Side chains at the interface between a minibinder and a ribonuclease

The target is a ribonuclease, an enzyme that cuts RNA. Its sequence is: MRIPPRITRLASVSALAAALLVGGSVTGVANAAPAAAPAAVGPAAYSVAAIGDICYSKLPSQAHDTLDLIAKNGPFPYPQDGTVFQNREGILPKQGTGYYHEYTVKTPGSSNRGARRIVTGERSQEDYYTADHYRSFDLVDHSC

The binder is a helical protein of 77 residues, and it starts as: QEYTDDDWAIDDLRHYARYLREMLADGRRSARDPRDRRHMLRFIRYLFKTARTIKDPRRRARALRDVNALYREVLAQ

Co-folded model of the target and the binder:
Amino acid sequence: MRIPPRITRLASVSALAAALLVGGSVTGVANAAPAAAPAAVGPAAYSVAAIGDICYSKLPSQAHDTLDLIAKNGPFPYPQDGTVFQNREGILPKQGTGYYHEYTVKTPGSSNRGARRIVTGERSQEDYYTADHYRSFDLVDHSC
Amino acid sequence: QEYTDDDWAIDDLRHYARYLREMLADGRRSARDPRDRRHMLRFIRYLFKTARTIKDPRRRARALRDVNALYREVLAQ
């Protein structure tokens, strides 16, 4: 199943992200800006090396269920579904605020929501899978 | 290095507490707006549910206190 882009309002998010970077952080003075800039994109090897690939057919069936819900725009079982994913560690490509959204992938037998997630980007079929609570990602290849 | 269900629950609570605090700081989304307030309160309910799944009683008690503090931050708006 091909998942259409989830995006209908790109311009608003971009304007918000620019305002946040310039205004809010400076007034805070002691903000996270230093930690984000060099560590996230330094000699870059760790960020690029953390992005693998996974065939759609190799995803657990629960990830397929999540992708189906995303394509239908819900309803989602958790209020956390569809929240903005900040990409604070910079593992995914750097994008403006609101570019990434996260969704739960159920882990059978877990007493909680587990560590499995889908993170969507704004491009067609841009879906990332994590099984380790955002510590690493695989880009989903929808053609296999 | 082996992560347990309790470790994942605690990571999840930290991740979404950060999300809620950023939403509270966003001038366009206020806990006083009924739609935003309902969303935050549904979110808090699931954070309490997540905290209650923690098996270690000391970690569970701390998680419940932290979620309760976040709940009070939402109510204070």
């Amino acid at each position: 199943m091909r998942i259409p882009p989830r995006i209908t309002r790109l311009a608003s998010v971009s304007a918000l992200a620019a305002a946040l970077l310039v205004g809010g952080s400076v007034t805070g003075v002691a903000n996270a800006a230093p930690a984000a800039a060099p560590a996230a994109v330094g000699p870059a090897a760790y960020s690029v090396a953390a992005i693998g690939d996974i065939c759609y057919s190799k995803l657990p069936s629960q990830a397929h269920d999540t992708l189906d819900l995303i394509a239908k725009n819900g309803p989602f079982p958790y209020p956390q579904d569809g929240t903005v994913f900040q990409n604070r560690e910079g593992i995914l490509p750097k994008q403006g605020t609101g570019y990434y959204h996260e969704y739960t992938v159920k882990t059978p037998g877990s007493s909680n929501r587990g560590a499995r997630r889908i993170v969507t980007g704004e491009r067609s079929q841009e879906d990332y899978y994590t099984a380790d609570h955002y510590r690493s990602f695989d880009l989903v290849d929808h053609s296999c | 290095q082996e992560y347990t269900d309790d470790d994942w629950a605690i990571d999840d609570l930290r991740h979404y507490a950060r999300y809620l605090r950023e939403m509270l700081a966003d001038g366009r989304r206020s806990a006083r707006d009924p739609r935003d307030r309902r969303h935050m309160l549904r979110f808090i309910r699931y954070l309490f549910k997540t905290a209650r799944t923690i098996k270690d009683p000391r970690r569970r008690a701390r998680a419940l206190r932290d979620v309760n503090a976040l709940y009070r931050e939402v109510l204070a708006q």

The site consists mostly of target loops, spanning Y78 to E89, S110 to A115 and D132 to R135, together with the strand residues E102 and R117. The binder meets it with two helices and an N-terminal loop. Everything said here about binding comes from computed structures, not from measurement. Each mutant is made from the incumbent, the best design so far, and compared with it.

We begin with R to V at position 42, in helix 2, and K to R at loop position 55. Computed binding goes down. Valine rests on target P79 as arginine did, and position 55 still only grazes target S111. Binder R18 even gains a salt bridge to target E89, so the contacts leave the decline unexplained.

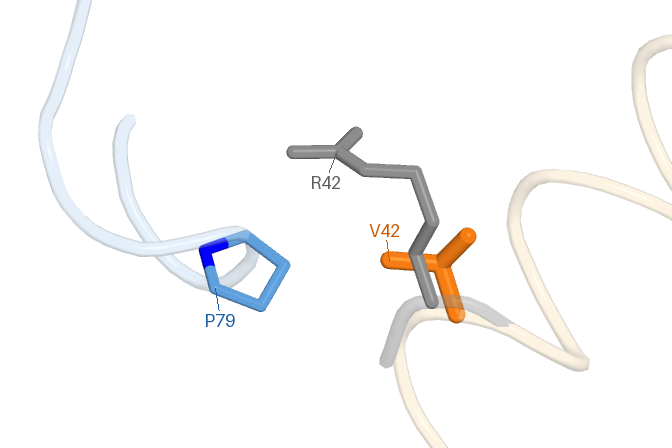
R to V at position 42 beside target P79, with the old side chain gray, the new one orange and target residues blue. These views use one predicted model apiece and draw its polar contacts as dashes; the discussion ignores those that don't recur across predictions.

With Y to K at position 46, in helix 2, predicted binding is much weaker. The tyrosine lies against target Y78 and P79, whereas the lysine mutant cannot be placed reliably on the target. A flexible, charged chain is probably a poor replacement for a flat ring against aromatic and proline surfaces.

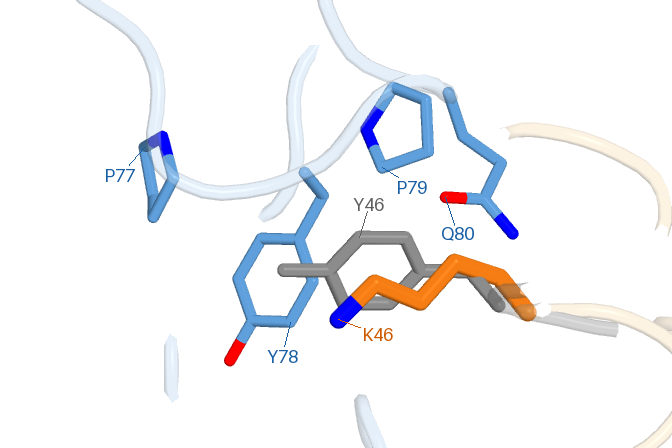
Y to K at position 46, with target P77, Y78, P79 and Q80.

E to D at position 22, in helix 1, and F to H at position 43, in helix 2, leave the ranking about the same. The shorter acid keeps the salt bridge to target R88. Histidine retains the phenylalanine's contacts with target P79 and Q80 but loses T83, while binder Y46 picks up target Q80 and R113. The starting design remains the incumbent.

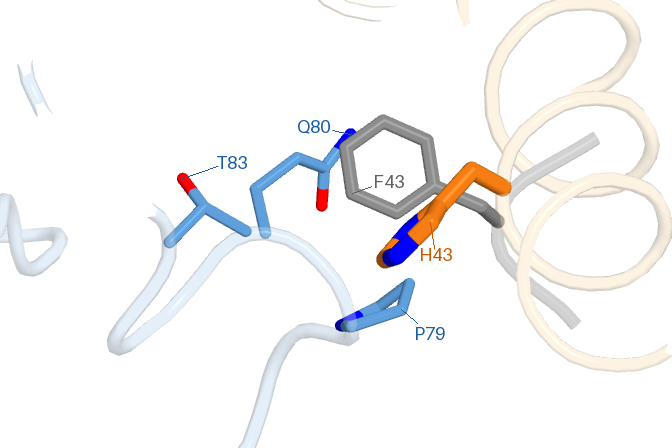
F to H at position 43, with target P79, Q80 and T83.

Near the N-terminus, Y to E at position 3 and D to T at position 5 make the modelled interaction weaker. Y3 lies against target R135 and hydrogen bonds to it, but glutamate finds no lasting partner, despite its complementary charge. T5 gives up the aspartate's hydrogen bonds to target S111 and N112. Either loss could outweigh a new bond from binder T53 to N112.

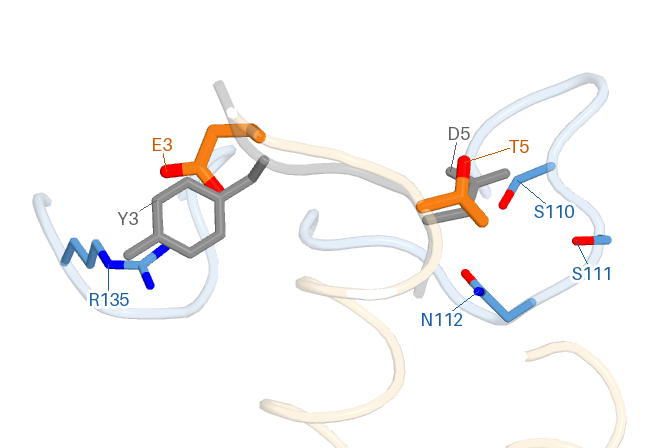
Y to E at position 3 and D to T at position 5, with target S110, S111, N112 and R135.

For D to L at position 11, in helix 1, computed binding goes up. Aspartate touches target H133 and forms a salt bridge with R135; leucine keeps only the H133 contact. Exposed salt bridges often earn little because water competes for both charges, and a nonpolar side chain may cover the histidine ring better. This mutant becomes the incumbent.

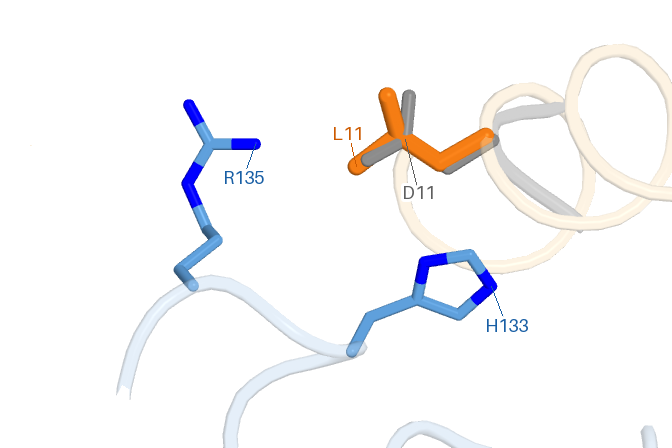
D to L at position 11, with target H133 and R135.

Combining R to M at position 42 with L to I at position 47, both in helix 2, ranks far lower. Position 42 only brushes target P79 before and after, and isoleucine loses the leucine's faint contact with target Q80. Such small changes do not account for the drop, though β-branched isoleucine may sit less comfortably in a helix.

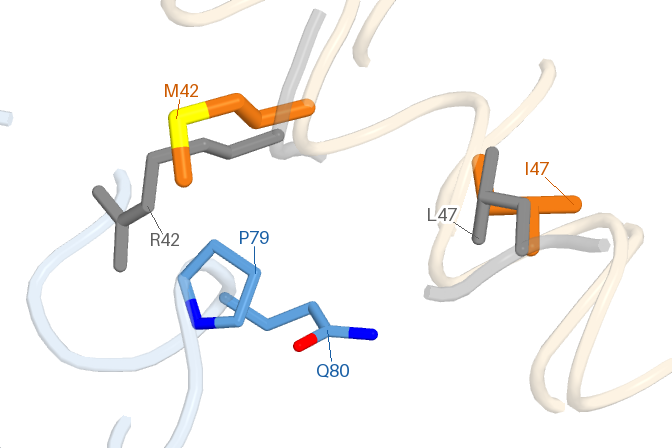
R to M at position 42 and L to I at position 47, with target P79 and Q80.

L to A at position 47, made alone, leaves computed binding essentially unchanged. The faint Q80 contact again disappears, so it seems dispensable. Elsewhere, binder R42 and T53 settle against target P79 and S111, while binder Y16 loses its packing on target E102 and its hydrogen bonds to R113 and Y134. The incumbent keeps L47.

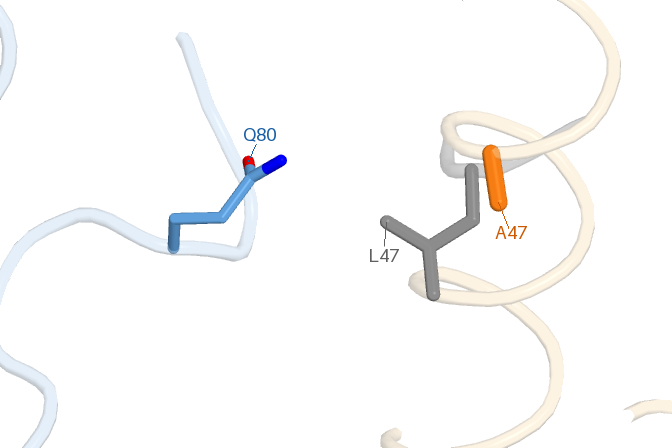
L to A at position 47, with target Q80.

Next come F to Q at position 43 and L to E at position 47, and the modelled interaction gets stronger. Glutamine makes lighter contact than phenylalanine with target P79, Q80 and T83, but glutamate hydrogen bonds to Q80, and binder R42 closes onto P79. Polar partners may suit the Q80 amide, although neither substitution can be credited alone. Both enter the incumbent.

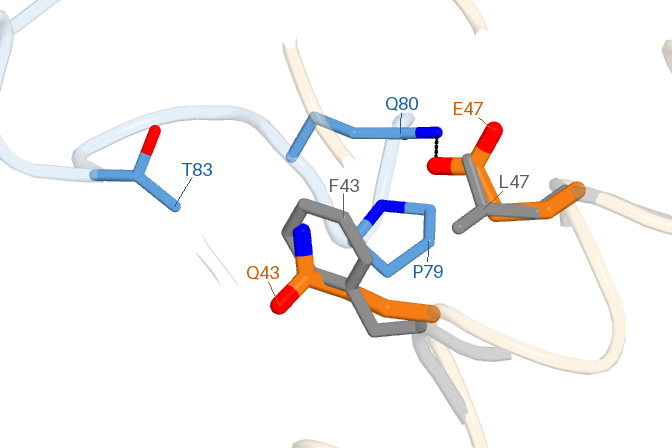
F to Q at position 43 and L to E at position 47, with target P79, Q80 and T83.

Q to G at position 1 makes no real difference to predicted binding. The binder shifts on the target, but neither residue at this end of the chain holds a persistent contact. The substitution is not kept.

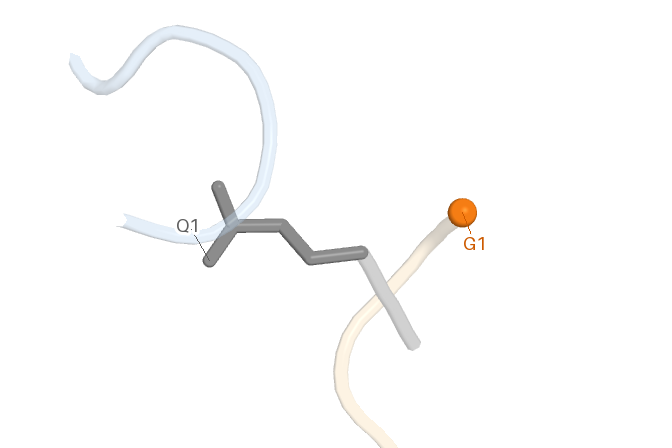
Q to G at position 1, with no target residue near enough to be drawn.

In helix 1, L to K at position 11 with Y to L at position 19 is computed to be unfavorable. In the incumbent, L11 now rests on both target H133 and R135. Lysine scarcely reaches H133 and may be repelled by the arginine. Position 19 also trades its contact with target T83 for one with Q86, so the cost could come from either change.

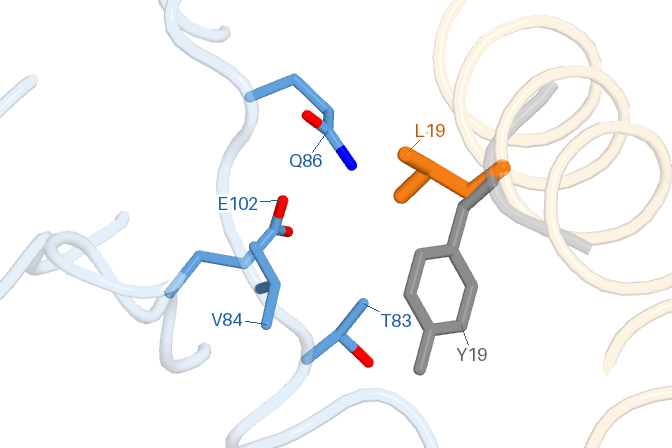
Y to L at position 19, with target T83, V84, Q86 and E102.

When we make Y to Q at position 3 and D to Q at position 5, predicted binding is weaker. Q5 keeps the backbone hydrogen bond to target N112 and adds bonds to S111, and binder Y19 gains contact with target M1. Q3, however, lets go of target R135. Both mutants lacking Y3 fall back, which suggests that its ring matters, though neither isolates it.

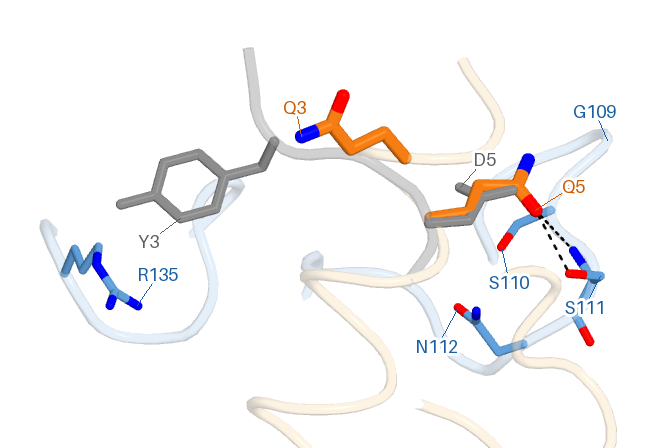
Y to Q at position 3 and D to Q at position 5, with target S110, S111, N112 and R135.

W to E at position 8, in helix 1, together with Y to R at position 46, sends computed binding down sharply. In the incumbent, W8 covers target A115, D132 and H133, and Y46 spans Y78, P79, Q80 and R113. The mutant has no dependable placement. Each new charge would sit near a like one, D132 or R113, but losing Y46 is already costly with lysine, so the share due to position 8 is unknown.

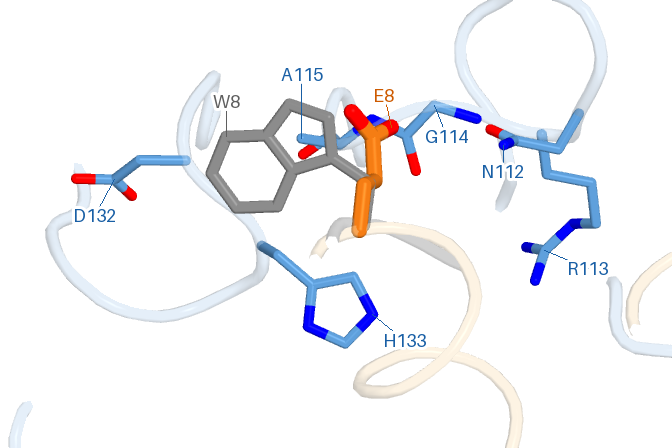
W to E at position 8, laid onto the incumbent's pose, with target A115, D132 and H133.

The mutant with A to T at position 9, in helix 1, ranks much lower. Alanine just skims target N112, and threonine hydrogen bonds to it. However, binder D5 loses its backbone bond to N112, and binder Y16 its bond to target Y134. The larger, branched side chain may disturb how the helix sits, so an added hydrogen bond need not be a net gain.

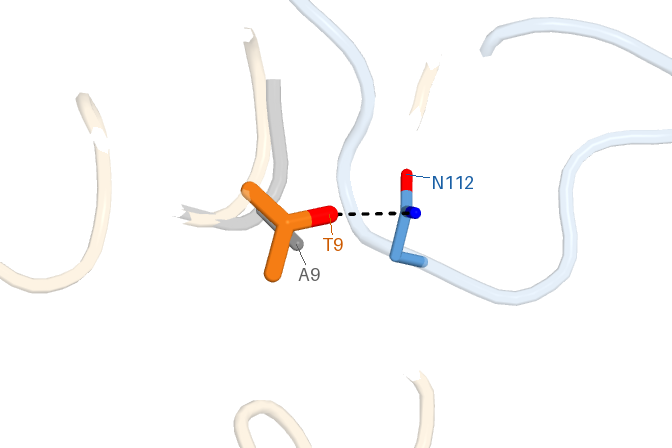
A to T at position 9, with target N112.

With H to W at position 15 and E to S at position 22, both in helix 1, the modelled interaction weakens. Tryptophan still lies against target F85, H133 and Y134 but loses the histidine's contact and hydrogen bond with E102. Serine keeps a hydrogen bond to target Q86 but cannot form the R88 salt bridge. Binder L11 also leaves H133. A new bond from binder Q43 to the P79 backbone apparently does not compensate.

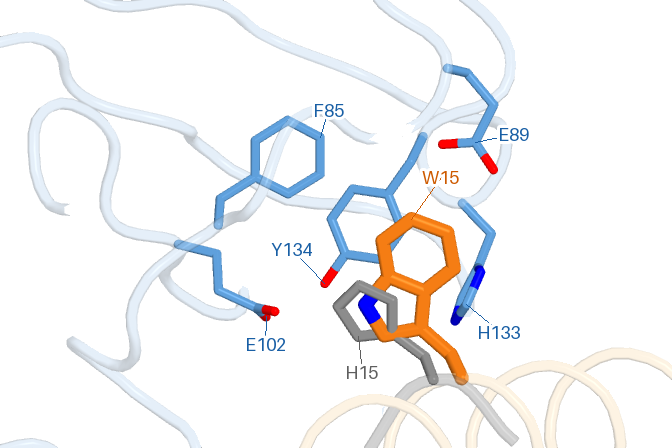
H to W at position 15, with target F85, E102, H133 and Y134.

Pairing W to E at position 8 with E to R at position 22 is computed to be strongly unfavorable. Of the tryptophan's contacts, E8 keeps just a trace with target A115. R22 touches target Q86 without the hydrogen bond and puts a positive charge beside R88, replacing attraction with likely repulsion. Binder L11, Y16 and R18 lose contacts too, suggesting a broad loosening along helix 1.

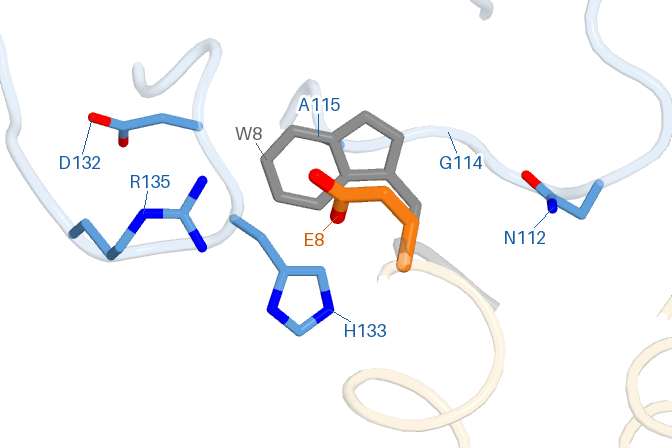
W to E at position 8, with target A115, D132, H133 and R135.

For Y to N at position 16 and M to F at position 23, both in helix 1, predicted binding is stronger. Y16 lies against target Q80, E102 and R113 and hydrogen bonds to E102, R113 and Y134, whereas asparagine only skims Q80 and R113. Position 23 stays clear of the target. Binder Q43 gains a hydrogen bond to the P79 backbone, but the contacts hardly explain the outcome; relief of crowding or better packing within the binder is possible. Both substitutions join the incumbent.

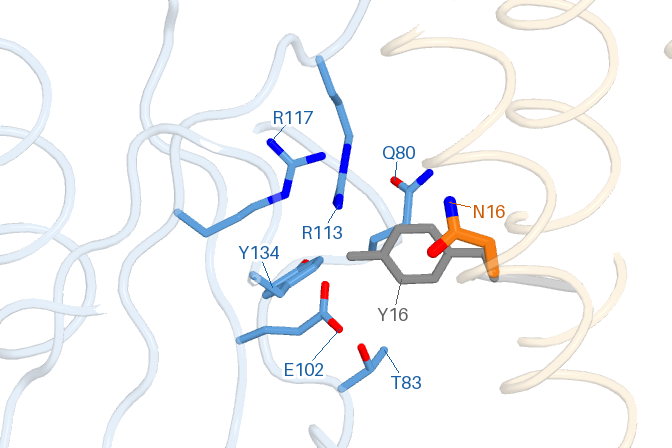
Y to N at position 16, with target Q80, E102, R113 and Y134.

With D to P at position 12, in helix 1, and T to I at position 53, in helix 2, computed binding falls steeply. D12 forms salt bridges with target R113 and R117 and hydrogen bonds to H133, while T53 rests on S111. No trustworthy complex emerges for the mutant. Proline removes the charge and tends to break helices, making it the likelier cause, though isoleucine may contribute.

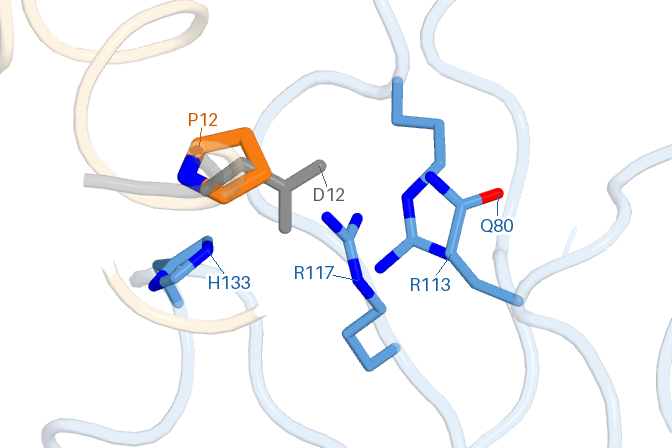
D to P at position 12, laid onto the incumbent's pose, with target R113, R117 and H133.

The best design overall therefore carries L11, N16, F23, Q43 and E47. It ranks far higher than the start, and its interface is predicted with confidence. Its sequence is: QEYTDDDWAILDLRHNARYLREFLADGRRSARDPRDRRHMLRQIRYEFKTARTIKDPRRRARALRDVNALYREVLAQ

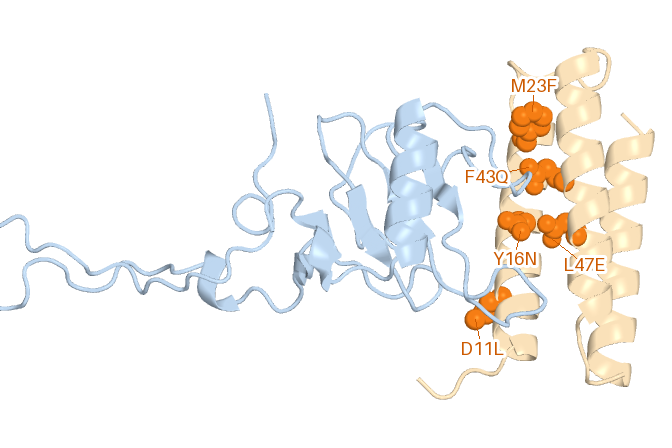
The final complex, with the target pale blue, the binder pale orange and the side chains that differ from the start as orange spheres.

For this target, the predictions favor aromatic rings at binder position 46, against target Y78 and P79, and probably at position 8, over A115, D132 and H133, and position 3, against R135. They favor leucine at 11 beside H133, and support keeping acids at 12, facing R113 and R117, and at 22, facing R88, with histidine at 15 bonded to E102. Polar Q43 and E47 suit the P79 and Q80 loop as a pair, and N16 is favored in company with F23.

Position 9 is best left small, and R42 is worth keeping, although the evidence for it comes only from double mutants. The predictions argue against replacing the interface rings with charged chains, placing positive charge near the target's arginines, or putting proline into helix 1. They also warn against judging a design by its hydrogen bonds and salt bridges alone, since some mutants gain them and rank lower, while others lose them and rank higher.